The target was a bacterial polymerase beta nucleotidyltransferase domain-containing protein.

Target sequence: MIEKRFLKENKIDKEAKARLTEIITNYLLEREDIIFAYLHGSFMEDNGFRDIDIALFMKEPVEELKTESDLSCDLREKTGYPVEVRIINRASVAFQMAILRKGSVLLSRSEDMRTDFIEKVGRKYREYVHFRNIVMSV

Starting nanobody: EVQLVESGGGLVQPGGSLRLSCAASGFTIKDYYMSWVRQAPGKGLEWIGRILLADLTSYNPSLKSLVTISRDNSKNTLYLQMNSLRAEDTATYYCARHSLYTLEMDYWGQGTTVTVSS

Nothing here was measured at the bench: all structures and binding outcomes are computational predictions.

With L103M in CDR3, the first variant was predicted to bind about as well as the starting design. Methionine rested against target Thr25 and Leu29 just as leucine had, suggesting that either hydrophobic side chain suited this patch. The starting design remained the template, the best design so far and the base for the next mutations.

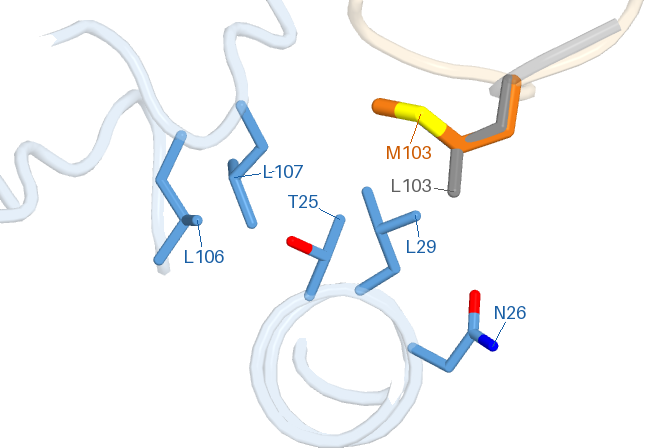
L103M beside target Thr25 and Leu29, with the old side chain gray, the new one orange and target residues blue. Each close-up shows one of several predicted models, with close polar atoms joined by dashes; the description keeps to bonds found in a majority of the models.

Next came D31Y/R50S, and predicted binding worsened. The mutations removed the charges behind two salt bridges, binder Asp31 to target Arg114 and binder Arg50 to target Glu22. The variant had no reliable bound structure, and either loss could have mattered.

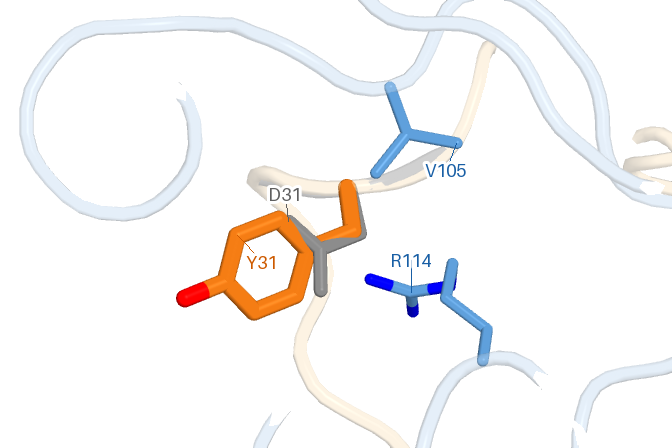
D31Y laid onto the template's pose, near target Val105 and Arg114.

T57A/L100P left the nanobody a weaker predicted binder, with an uncertain placement. Binder Thr57 had only grazed the target, whereas Leu100 had packed against target Val105, Ser108 and Glu111 and made a backbone hydrogen bond with Ser108. Proline restricts the backbone and lacks an amide hydrogen, so it may have disturbed that pairing, though it was not tested alone.

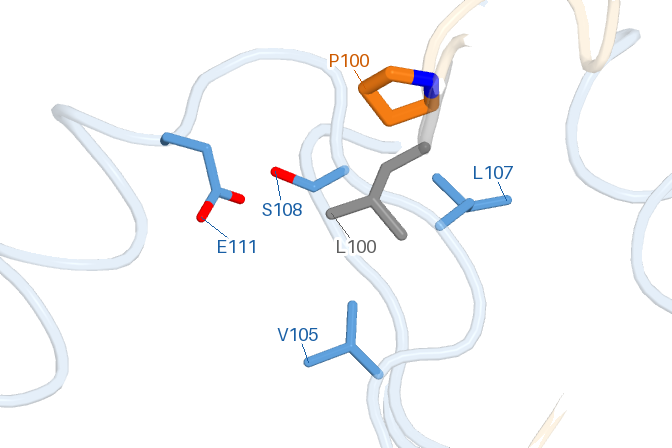
L100P with target Val105, Leu107, Ser108 and Glu111.

Y33L/Y101Q seemed to hurt binding in the prediction. Binder Tyr33 had hydrogen-bonded to target Thr25, while binder Tyr101 had both leaned on and hydrogen-bonded to target Arg109. Leucine has no hydroxyl and glutamine no ring, but without a dependable pose or separate tests, the cause stayed open.

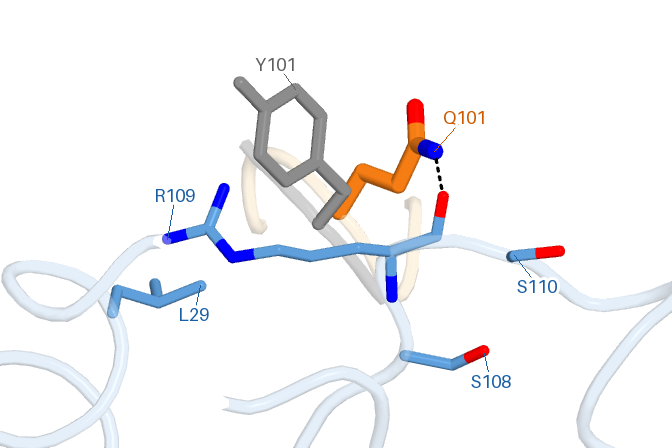
Y101Q near target Leu29, Ser108 and Arg109.

The computed effect of L53V/L100K was detrimental, and no convincing complex emerged. Valine shortened binder Leu53, which had reached target Thr21, Leu39, Ser104 and Leu106. Lysine put a charge where binder Leu100 had met the hydrophobic Val105 of the target. This variant alone could not separate the two effects.

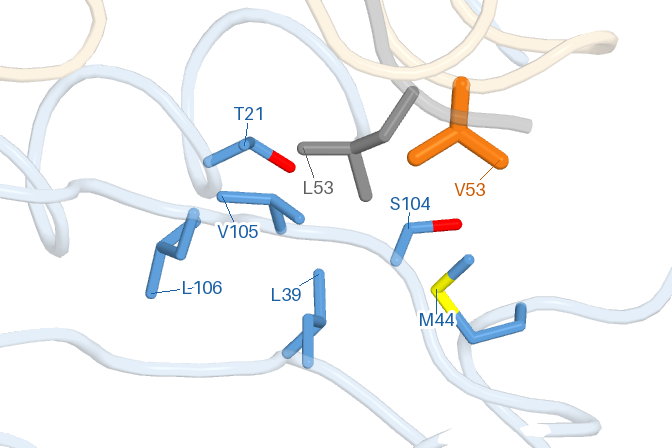
L53V laid onto the template's pose, among target Thr21, Leu39, Ser104 and Leu106.

The Y101A variant was predicted to bind far more tightly, and it became the template. Alanine gave up the tyrosine's hydrogen bond and packing with target Arg109, and only brushed that residue, Leu29 and Ser108. Lost contacts do not explain a gain. One possibility is that the bulky ring had kept CDR3 from settling comfortably against the target.

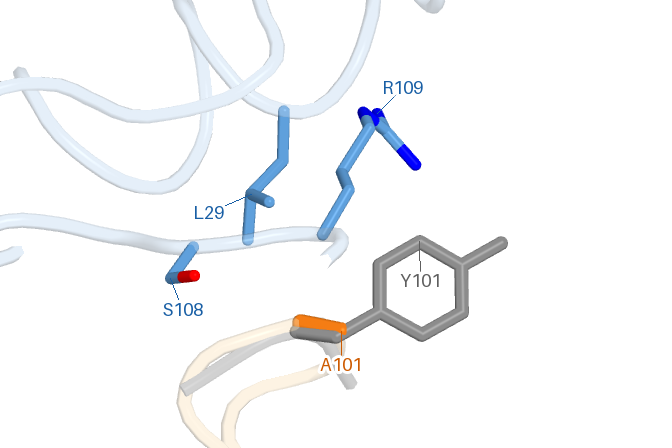
Y101A beside target Leu29, Ser108 and Arg109.

With T57V in place, modelled binding was about the same, and the template was kept. Valine resembles threonine with a methyl in place of the hydroxyl, and both merely skimmed target Glu15 and Ala18. Elsewhere, binder Leu100 lost its packing against target Val105 at no apparent cost.

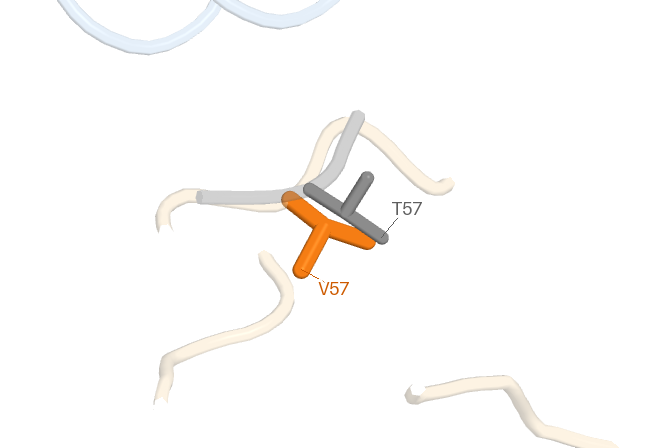
T57V, with no target residue close enough to be drawn.

For T57Y/L100Y, predicted binding worsened sharply. Large rings replaced the binder's peripheral Thr57 and its Leu100, which in this template lay against target Val105, Leu107 and Ser108. Crowding at that strand is a plausible cause, but the variant could not be placed reliably, and either tyrosine might have contributed.

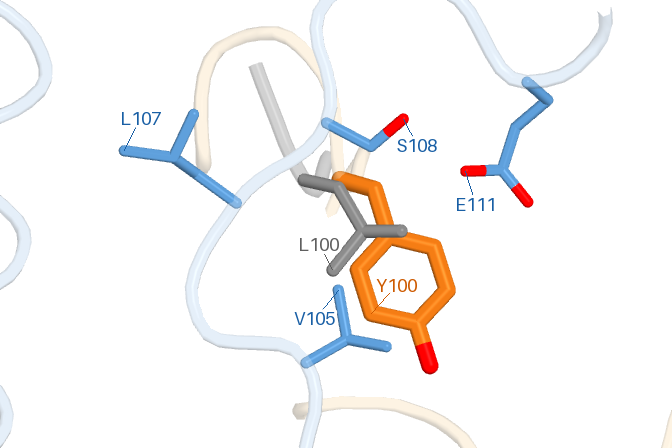
L100Y with target Val105, Leu107, Ser108 and Glu111.

L53V/T57V made the nanobody a stronger predicted binder, and both mutations entered the template. Binder Val53 kept target Ser104 and Leu106 but no longer reached Thr21, Leu39 or Met44. Binder Leu52 also lost target Thr21, and Val57 stayed at the fringe.

Since T57V alone had been neutral, the gain probably came from L53V or from the combination, although the contacts did not reveal why. The result also cast suspicion on the lysine in the earlier L53V/L100K pair.

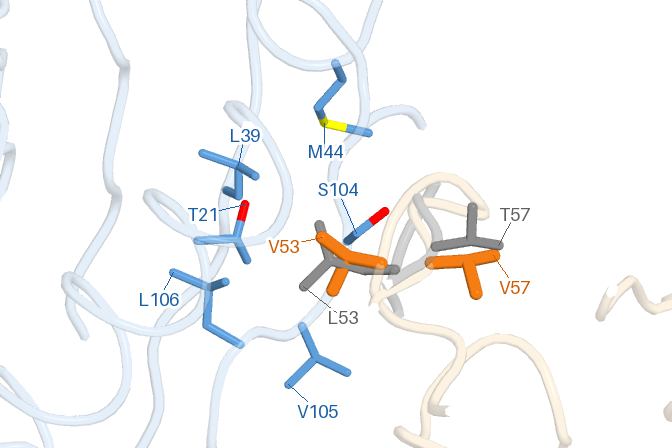
L53V/T57V with target Thr21, Leu39, Met44, Ser104 and Leu106.

L52I/L100Y appeared to hurt predicted binding badly, leaving no trustworthy pose. Binder Leu52 had sat against target Ala18 and Glu22, and isoleucine moved its branch closer to the backbone. That may have mattered, but tyrosine at binder position 100 had now featured in two large losses with different partners, hinting at a poor fit beside target Leu107 and Ser108.

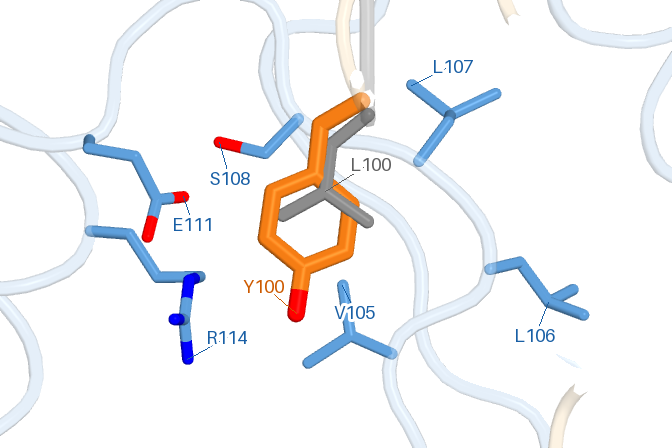
L100Y near target Val105, Leu107, Ser108 and Arg114.

The effect of A101S on modelled binding was unfavorable. In the current template, binder Ala101 made a backbone hydrogen bond with target Ser108. Serine preserved it, but its hydroxyl gained no new partner, and binder Val53 lost contact with target Leu106. A polar group partly shielded from water without a compensating bond could account for the penalty.

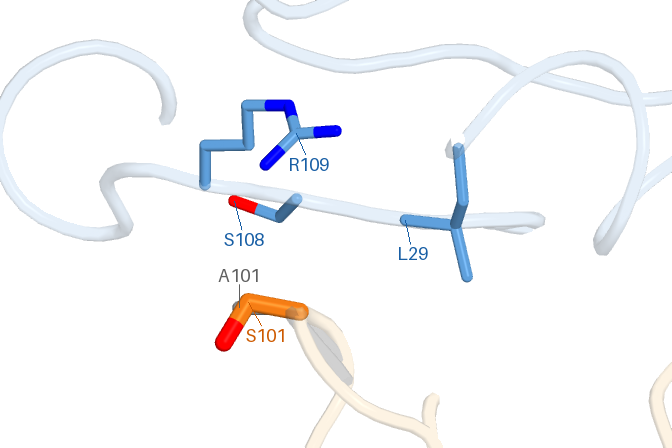
A101S beside target Leu29, Ser108 and Arg109.

The L56F/T102N variant was computed to bind more tightly than the template and replaced it. In CDR2, Phe56 kept the leucine's contacts with target Lys14, Lys17 and Ala18 and extended to Phe43 and Met44, both good partners for an aromatic ring. Binder Asn102, like the threonine before it, hardly met target Leu29. The added packing was the more visible explanation, though the mutations were not tested apart.

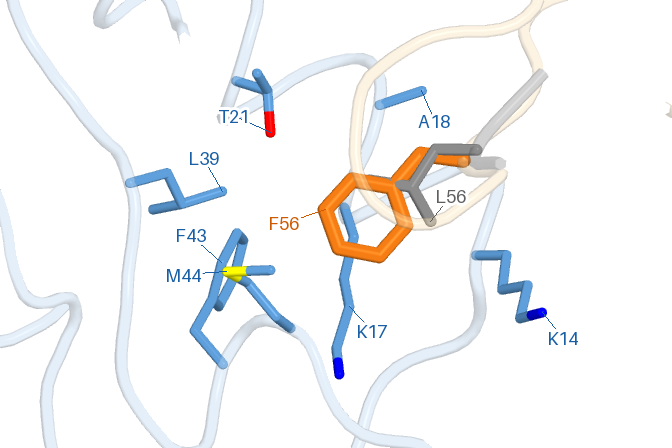
L56F among target Lys14, Lys17, Ala18, Phe43 and Met44.

With V53I/F56Y in place, the nanobody was predicted to bind far worse. Binder Ile53 regained target Thr21 and Leu39, and binder Tyr56 hydrogen-bonded to the backbone of target Phe43. However, target Met44 lost its packing with binder positions 54 and 56, and binder Lys64 no longer packed against target Glu15. The extra bulk may have nudged CDR2 out of place at a cost that the new contacts could not repay.

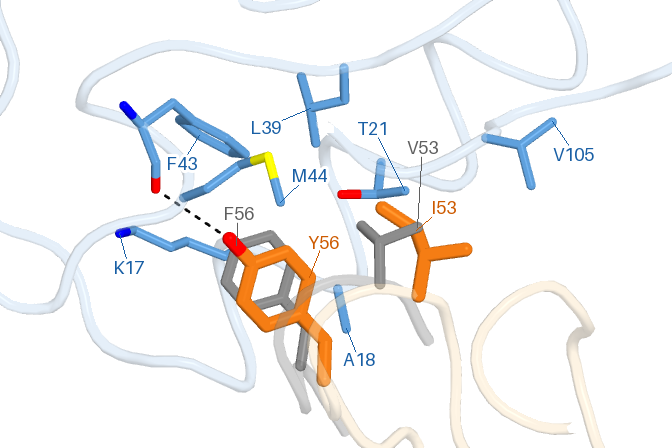
V53I/F56Y with target Thr21, Leu39, Phe43 and Met44.

Then came Y33W in CDR1, and predicted binding improved, so it joined the template. The tyrosine's hydrogen bond to target Thr25 gave way to tryptophan packing against both Glu22 and Thr25. Even polar residues offer nonpolar carbon surface, and the broader ring probably covered this face of the target helix better.

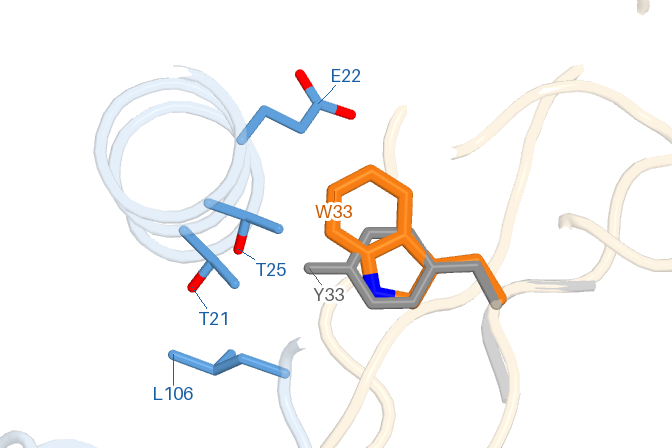
Y33W beside target Thr21, Glu22 and Thr25.

F56L/S58I left a weaker predicted binder. Binder Ser58 had scarcely reached the target, and isoleucine added packing against target Ala18, Arg19 and Glu22. Returning to Leu56, however, surrendered target Phe43 and Met44, while binder Lys64 and Leu100 lost packing against target Glu15 and Val105, respectively. This fitted a useful role for the Phe56 ring, without excluding a cost from Ile58.

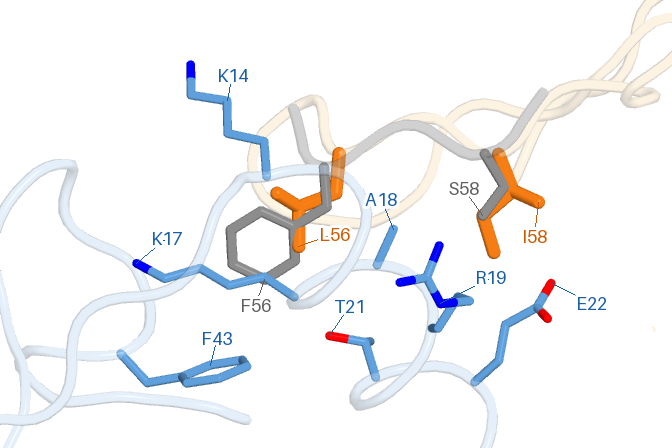
F56L/S58I with target Ala18, Arg19, Glu22 and Phe43.

S58R/L100F looked very damaging to computed binding, and its pose was unresolved. Arginine put a long, charged side chain where a small serine had been, and phenylalanine replaced the leucine lying along target Val105, Leu107 and Ser108. Once again a ring at binder position 100 accompanied a large loss, and once again a second mutation clouded the cause.

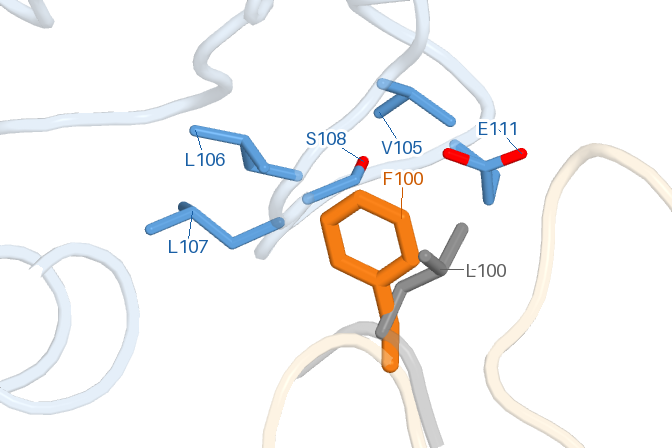
L100F laid onto the template's pose, near target Val105, Leu107 and Ser108.

The predicted effect of Y32R/R50Y was detrimental. Binder Tyr32 had only grazed target Glu111, and arginine found no steady partner. Binder Tyr50 packed against target Ala18 but traded the salt bridge with Glu22 for a hydrogen bond, possibly a poorer match for that negative charge. Binder Asp31 and Lys64 also lost packing, and the backbone bond between binder Ala101 and target Ser108 disappeared.

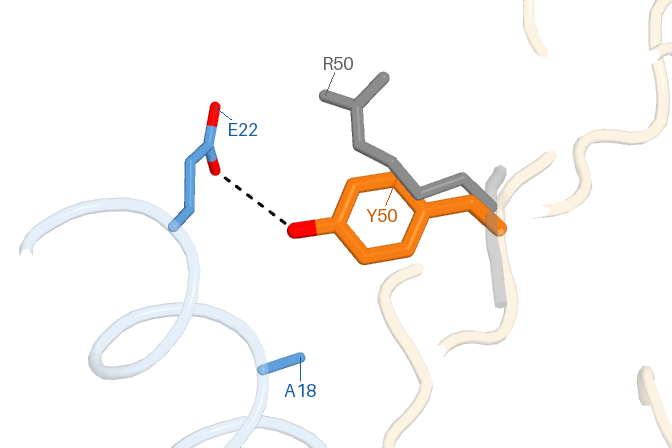
R50Y beside target Ala18 and Glu22.

The best design overall carried Y33W/L53V/L56F/T57V/Y101A/T102N. It was predicted to bind far better than the start, with a confidently modelled interface.

Final sequence: EVQLVESGGGLVQPGGSLRLSCAASGFTIKDYWMSWVRQAPGKGLEWIGRILVADFVSYNPSLKSLVTISRDNSKNTLYLQMNSLRAEDTATYYCARHSLANLEMDYWGQGTTVTVSS

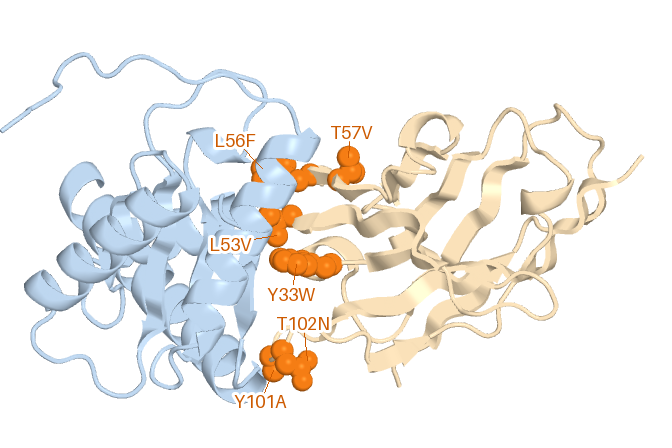
The final complex, with the target pale blue, the binder pale orange and side chains that differ from the start as orange spheres.

For this target, the predictions favored a CDR3 that paired its backbone with target Ser108 through Leu100 and Ala101. Leucine at 100 also covered target Val105 and Leu107, and every variant replacing it fared worse, especially those with aromatic rings, though each carried a second mutation. At 101, small, nonpolar alanine beat serine and far outdid tyrosine. Position 103 accepted leucine or methionine against target Thr25 and Leu29.

Rings were favored against the target's helices: binder Trp33 over Glu22 and Thr25, and probably binder Phe56 reaching Phe43 and Met44. Compact hydrophobic residues, Leu52, Val53 and Ala54, supplied further CDR2 packing, while binder Arg50 and Lys64 formed salt bridges with target Glu22 and Glu15. The predictions argued for keeping the positive charge at 50 and against enlarging 53 and 56 together. They also warned against judging a mutation by hydrogen bonds alone, since both single mutations that improved predicted binding gave one up.